The HMA domain-containing protein from Alicyclobacillaceae poses a problem of mixed chemistry. The site is made mostly of β-strands and their adjoining loops, where aromatic and aliphatic side chains lie among arginines, glutamates and small polar groups. A binder has to cover the greasy parts without stranding the polar ones away from water or a partner.

The target sequence is: MSIANILIRKAAADEVRSVSTALNALSGVERAVVDLSTNRISVEFEDDVVNLNQLRKTVQAHGIDVLSEWKEPF

The starting design, a helical minibinder of 88 residues, is: SSVAEVYRKIISVARDDPRFREMVENHLNLVDLLEGESEEELIIAALSFLDIYRDHGSPKKFAEMKEIASQDPKLKKAFEAFERRLAQ

Co-folded model of the target and the binder:
């Protein structure tokens, strides 16, 4: 189980809600939480089922600009 | 000092910790990308760095980062507002 951090540009509440739903629905994602105070999405996921590139592409598909993404350990 | 300059100083405090190598590299790239483009986004990125480091890094180095953050009034104000929100 790994944790991804995805830093995004400012997004509307509707976009945040839709991307949270989409990420939580992905096979291999345990939990996705959006922190609007830091414009950051935290995703707990299984590396052998889903990867960081797929997470980033899911976020981008919802019209949200991704500034950076990385896994823990940082 | 600009927000970008202060943010770089904050990142450099974590430079020696191999656990944070990837995060340090990513946030240095963010500073380069956002400097001169969006001060608001620089501030938010810096808060994200501080938030993560508070949870996972050395308390001593986090205290150093907070002191550095106070060198820029906009970042200091943003960080204080962020901390008040967490205290609720």
């Amino acid at each position: 189980m790994s944790i991804a951090n995805i830093l995004i540009r400012k997004a509307a509440a509707d976009e945040v809600r839709s991307v949270s739903t989409a990420l939580n629905a992905l096979s291999g994602v345990e939990r996705a939480v959006v922190d609007l105070s830091t414009n950051r999405i935290s995703v707990e996921f299984e590396d052998d089922v889903v990867n960081l590139n797929q997470l980033r592409k899911t976020v981008q598909a919802h019209g949200i600009d991704v500034l950076s993404e990385w896994k823990e350990p940082f | 000092s600009s927000v970008a300059e202060v943010y770089r100083k904050i990142i450099s405090v974590a430079r020696d910790d191999p656990r944070f190598r990837e995060m340090v590299e990513n946030h240095l790239n963010l500073v380069d990308l956002l400097e001169g483009e969006s001060e608001e986004e620089l501030i938010i990125a810096a808060l994200s760095f501080l938030d993560i480091y508070r949870d996972h890094g050395s308390p001593k180095k986090f205290a150093e980062m907070k002191e550095i953050a106070s060198q820029d009034p906009k970042l200091k104000k943003a960080f204080e507002a962020f901390e008040r929100r967490l205290a609720q």

All structures and binding outcomes described here come from computation, and none has been measured. Each mutant is compared with the template, meaning the best design up to that point, which at first is the starting design.

E41→L, in binder helix 3, is computed to be unfavorable. E41 lies against target R9 and forms a salt bridge with it, which leucine cannot do. The mutant has no reliable modelled placement on the target, so the lost charge pairing is only a plausible cause.

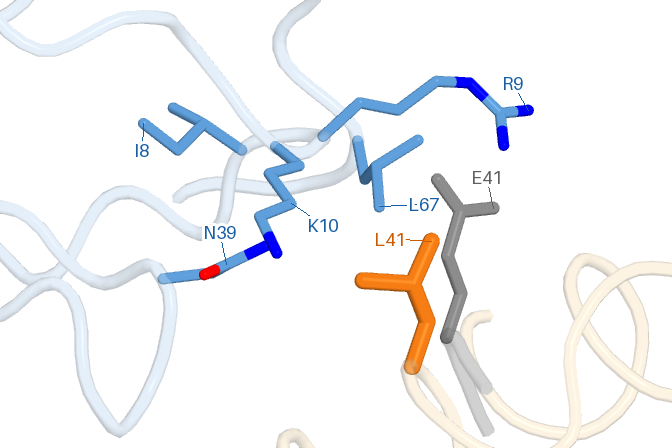
Binder E41→L, with the old side chain in gray, the new one in orange, and target residues including R9 and L67 in blue. The close-ups each come from a single predicted structure, whose polar contacts are dashed; the description keeps to bonds found in a majority of the models.

I52→V, further along helix 3, is predicted to be unfavorable. The isoleucine touches target R40, W70 and F74. Valine is one carbon shorter and may not reach across that group, although the mutant complex is too uncertain to show this.

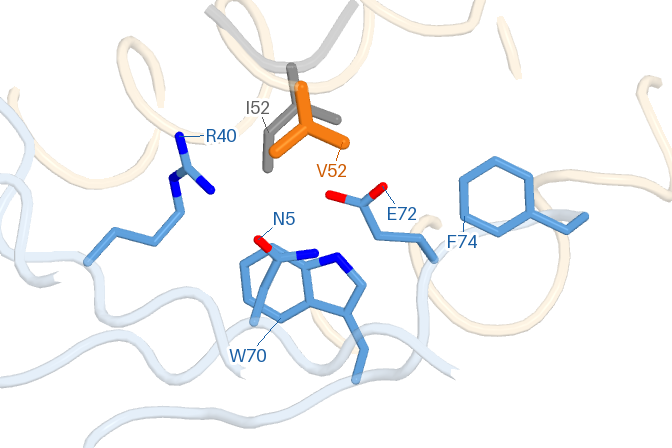
Binder I52→V among target R40, W70 and F74.

E22→H/S48→N is computed to be neutral, and the template stays. In helix 2, H22 gives up the contacts that E22 makes with target W70 and the F74 backbone. In helix 3, where S48 simply rests on target T38, N48 hydrogen-bonds to the T38 backbone and to R40, and touches W70. A loss at one position may be offsetting a gain at the other.

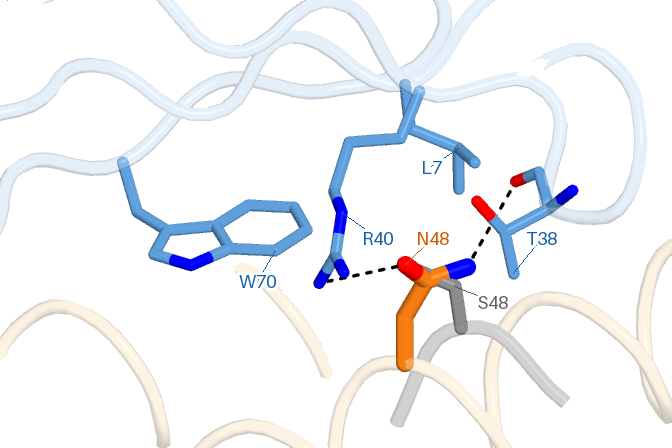
The binder's S48→N substitution, with target L7, T38, R40 and W70.

S48→N alone is computed to be favorable and becomes the template. The amide reaches further than the serine hydroxyl and can both donate and accept, which probably explains the fit: it again hydrogen-bonds to the target's T38 backbone and R40. Binder N26 also trades its contact with target W70 for a hydrogen bond to the E69 backbone. The comparison implies that E22→H cancels this benefit in the preceding mutant.

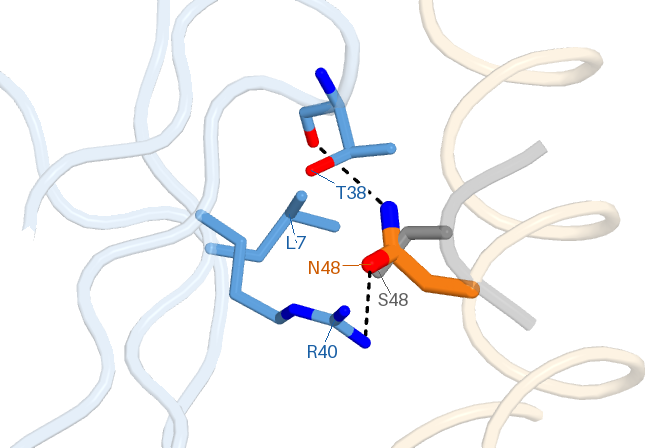
Binder S48→N beside target L7, T38 and R40.

On the template carrying N48, E41→L is computed to be favorable and is carried forward. Leucine gives up the salt bridge but still lies along target R9, and it now reaches target L67, so added nonpolar contact seems to repay the lost charge. The same substitution is unfavorable with serine at 48. Perhaps N48 holds helix 3 in place well enough for the exchange to pay.

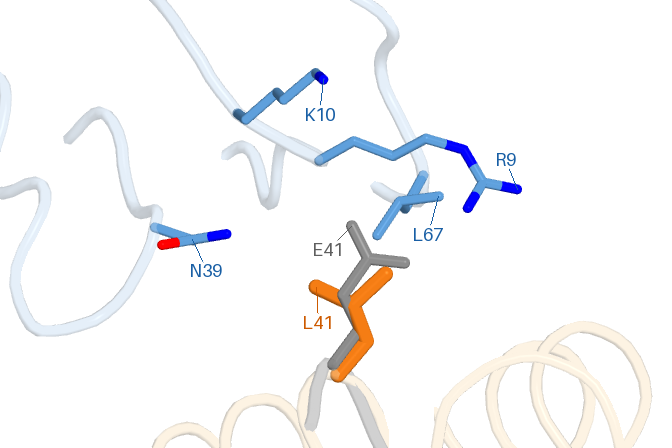
Binder E41→L near target R9, N39 and L67.

For E37→N/F82→V, the prediction is strongly unfavorable. In the template, E37 sits in the loop before helix 3 and forms a salt bridge with target R9, while F82 in helix 5 leans on target T38. The mutant removes a charge and shrinks a hydrophobic side chain, and it yields no dependable complex. The cost cannot be divided between the substitutions.

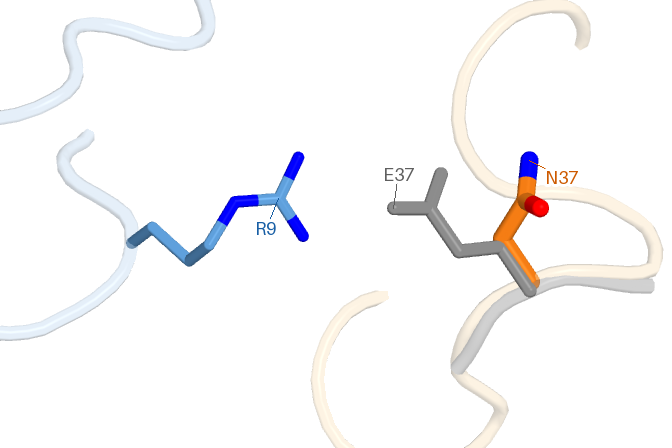
The binder's E37→N substitution beside target R9.

R19→I/I52→Y comes out markedly unfavorable in the computation. R19, in the loop before helix 2, only brushes target P73 and F74, while I52 in this template lies against target N5 and W70. Tyrosine may be too large for a space that valine seems to underfill. However, the mutant cannot be placed reliably on the target, and the substitution at 19 may share the cost.

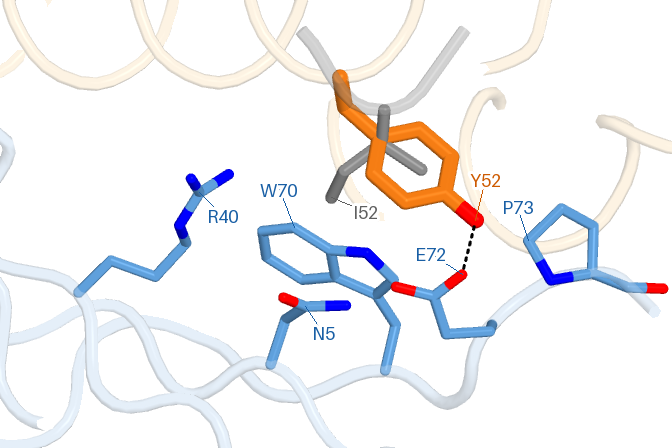
The binder's I52→Y substitution among target N5, R40, W70 and E72.

E37→W is computed to be very unfavorable. A bulky neutral indole replaces the carboxylate paired with target R9, and the binder's placement becomes uncertain. With leucine at 41, E37 is the remaining acidic partner for that arginine, which may make it hard to spare.

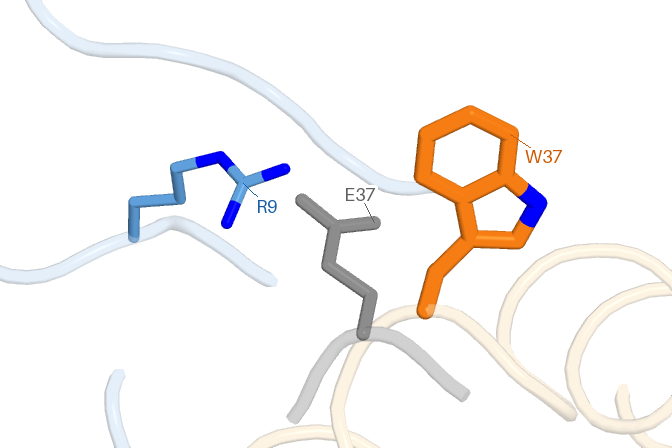
Binder E37→W beside target R9.

H56→F, in helix 3, is predicted to be unfavorable by a wide margin. Histidine hydrogen-bonds to target E72 and the P73 backbone while resting against P73. Phenylalanine touches target E72, P73 and F74, but its ring cannot make those bonds. The broader nonpolar contact appears to be a poor replacement for them.

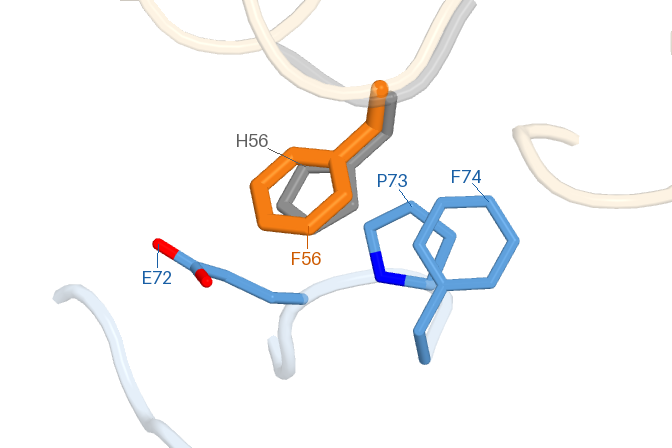
Binder H56→F with target E72, P73 and F74.

E37→S is computed to be unfavorable. The short, uncharged serine loses the salt bridge to target R9 and finds no lasting contact in its place. The penalty is smaller than with tryptophan, suggesting that losing the charge has a cost and that bulk adds to it.

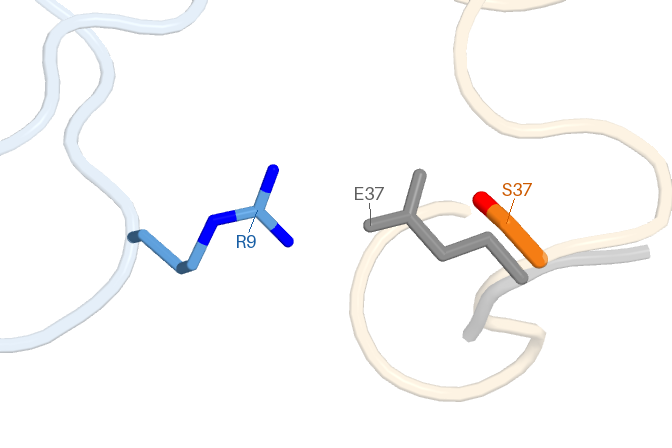
Binder E37→S near target R9.

With E22→A, the computed effect is unfavorable. In this template E22 only grazes target L52, W70 and K71, and alanine makes no persistent contact. Binder H56 also shifts its packing from target P73 to E72. These small changes do not clearly explain the result.

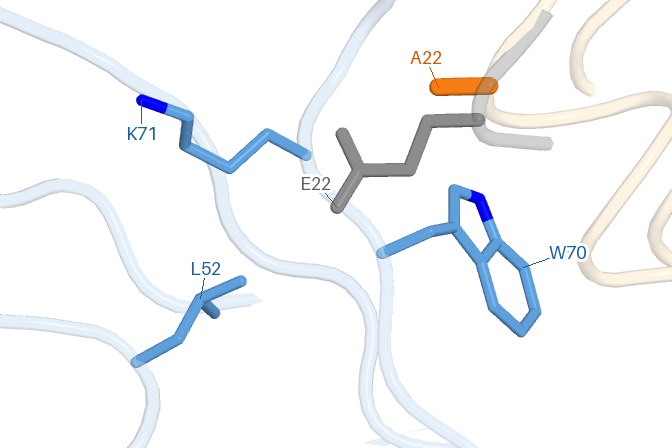
Binder E22→A near target L52, W70 and K71.

N26→V/D55→R is computed to be strongly favorable, and both substitutions enter the template. In helix 2, V26 exchanges a hydrogen bond to the target's E69 backbone for nonpolar contact with W70. In helix 3, D55 has no regular partner on the target, whereas R55 forms a salt bridge with E72, despite lying near the like charge of target R40. Binder M23 also gains contact with target P73. Better cover for the indole and the new charge pair could both help, but neither substitution is tested alone.

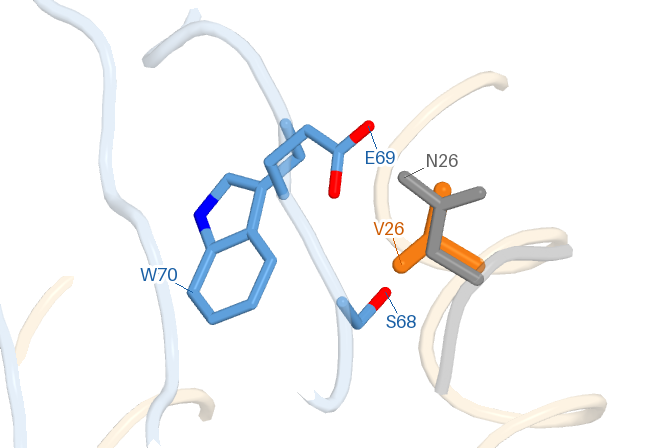
The binder's N26→V substitution, with target S68, E69 and W70.

H27→L, in helix 2, is predicted to be highly unfavorable. Histidine lies against target W70, and leucine fails to keep that contact. Binder E22 and V26 lose W70 too, and M23 loses target P73. The flat imidazole may help seat this whole stretch of helix in a way that a branched aliphatic group cannot.

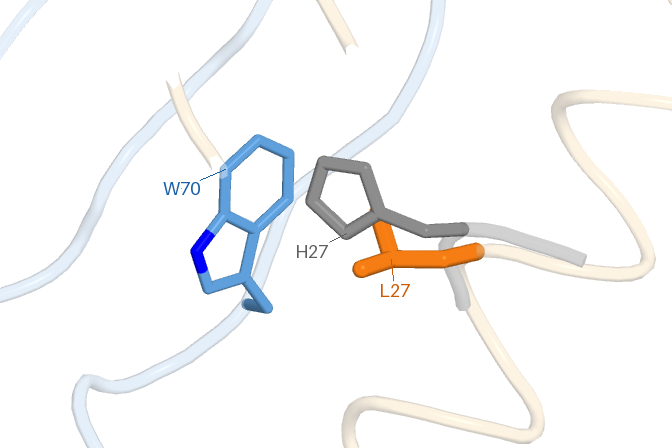
Binder H27→L beside target W70.

L30→M has a large unfavorable computed effect. From helix 2, leucine touches L7, L67 and S68 on the target's strands. Methionine keeps L7 and S68 but loses L67, and binder E22 parts from target W70. Both side chains are hydrophobic, so leucine's branched shape is probably what suits this spot.

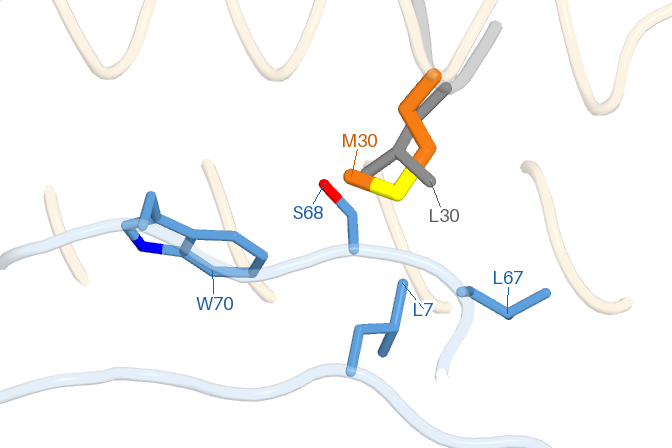
Binder L30→M among target L7, L67, S68 and W70.

Q71→G makes essentially no computed difference and is not kept. Neither residue at this helix 4 position engages the target consistently. Glycine generally destabilizes helices, but no such cost is apparent here.

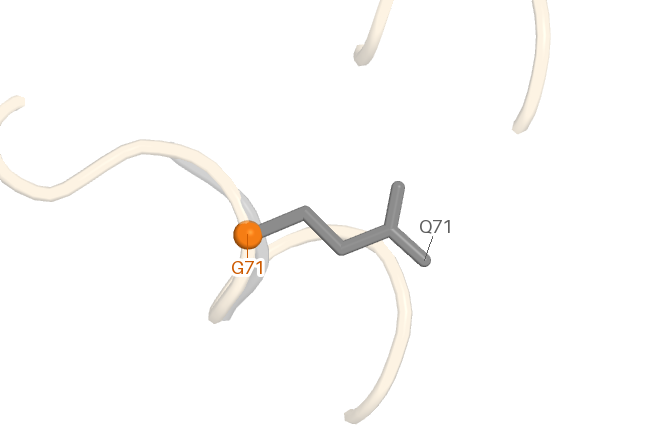
Binder Q71→G, with no target residue close enough to be drawn.

A45→L/R55→K, both in helix 3, is computed to be strongly unfavorable. L45 presses on target L7, which alanine only brushes, while binder L30 loses its own contact with L7. K55 keeps the salt bridge to target E72 and avoids the close approach to R40. Binder E22 and M23 lose target W70 and P73, respectively. The larger residue at 45 may crowd helix 2 aside, though a cost from lysine cannot be excluded.

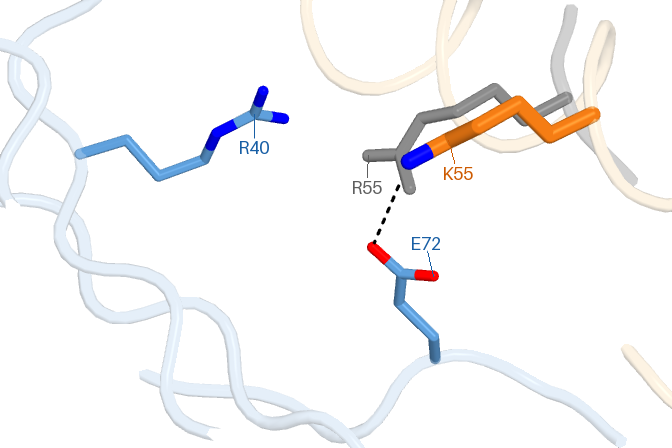
The binder's R55→K substitution, with target R40 and E72.

The prediction for L30→G is very unfavorable. Glycine removes the side chain that covers target L7, L67 and S68, and it may also loosen helix 2. No trustworthy complex emerges, but the result agrees with the methionine mutant in suggesting a need for leucine's close fit.

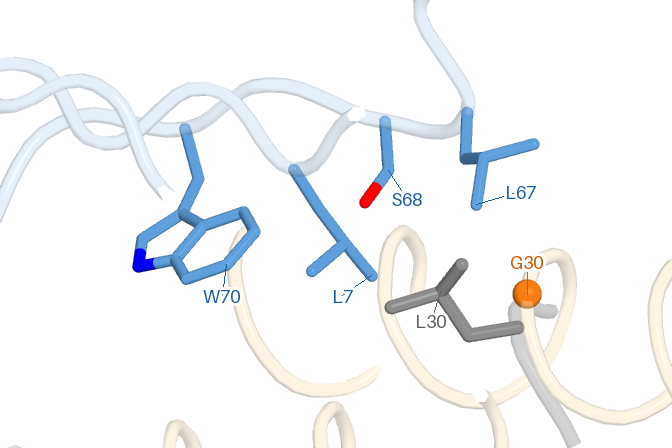
Binder L30→G with target L7, L67, S68 and W70.

I44→N, in helix 3, is computed to be heavily unfavorable. Isoleucine rests on the target loop at T38 and N39. Asparagine still touches T38 and adds hydrogen bonds to target N39 and the S37 backbone, but binder E22, M23 and L30 lose target W70, P73 and L67, respectively. The new bonds may fail to repay the cost of taking an amide out of water, or may draw the binder away from its helix 2 contacts.

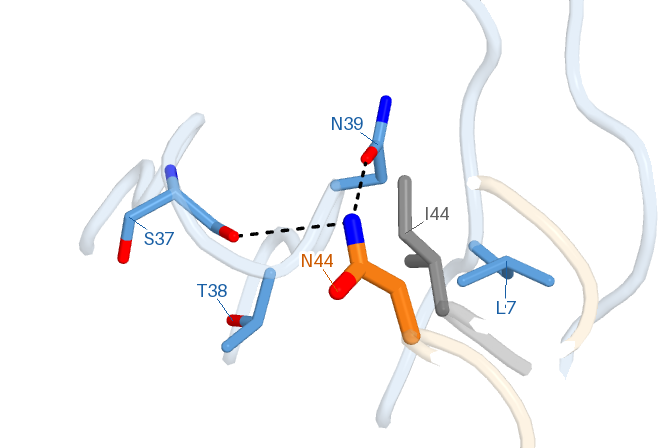
Binder I44→N beside target S37, T38 and N39.

L33→K, in helix 2, is computed to be about neutral, leaving the template unchanged. Leucine makes only glancing contact with target L67, while lysine hydrogen-bonds to that residue's backbone. Such a bond may be worth little where water can serve equally well.

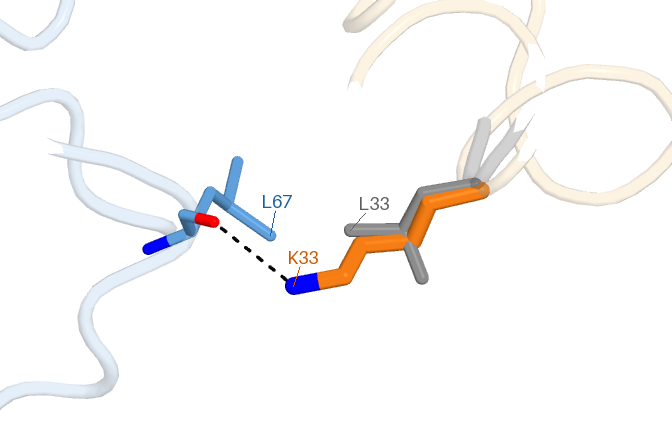
Binder L33→K near target L67.

The best design overall carries N26→V/E41→L/S48→N/D55→R. It is computed to be far more favorable than the starting design, and its interface is predicted with confidence.

Its sequence is: SSVAEVYRKIISVARDDPRFREMVEVHLNLVDLLEGESEELLIIAALNFLDIYRRHGSPKKFAEMKEIASQDPKLKKAFEAFERRLAQ

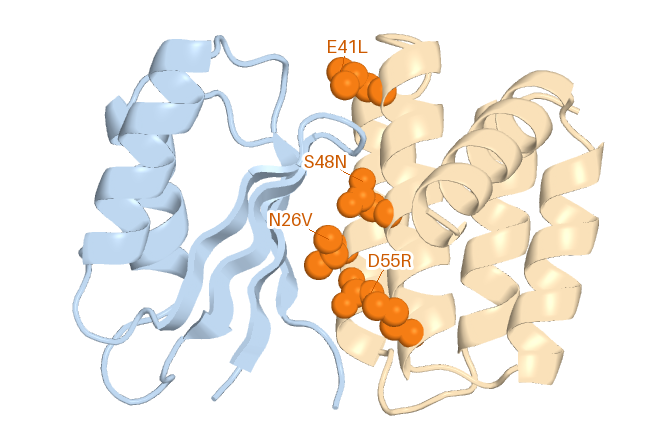
The whole final complex, with the target in pale blue, the binder in pale orange, and the side chains that differ from the start as orange spheres.

The predictions favor a binder that lays helices 2 and 3 across the site, with closely fitted side chains over the target's hydrophobic residues. Binder M23, V26, H27 and I52 gather around target W70, L30 covers target L7 and L67, and I44 rests on the target loop at T38 and N39. Shape appears to count as much as hydrophobicity: histidine is preferred to leucine at 27, leucine to methionine at 30, and isoleucine to valine at 52. Leucine at 41 is favored only once N48 is present.

Around this core, the predictions favor specific polar partners: an acid at 37 for target R9, an amide at 48 for the target's T38 backbone and R40, and a hydrogen-bonding ring at 56 for target E72. Arginine at 55 also pairs with E72, though its benefit is seen only together with V26. Binder D51 pairs with target R40 but is never varied, and glutamate is preferred at 22 for reasons the contacts leave unclear. Positions 33 and 71 tolerate the substitutions tried. The changes to avoid are removing the charge at 37, trimming 30 or 52, making either interface histidine purely hydrophobic, putting a polar amide at 44 and, less certainly, adding bulk at 45 or 52.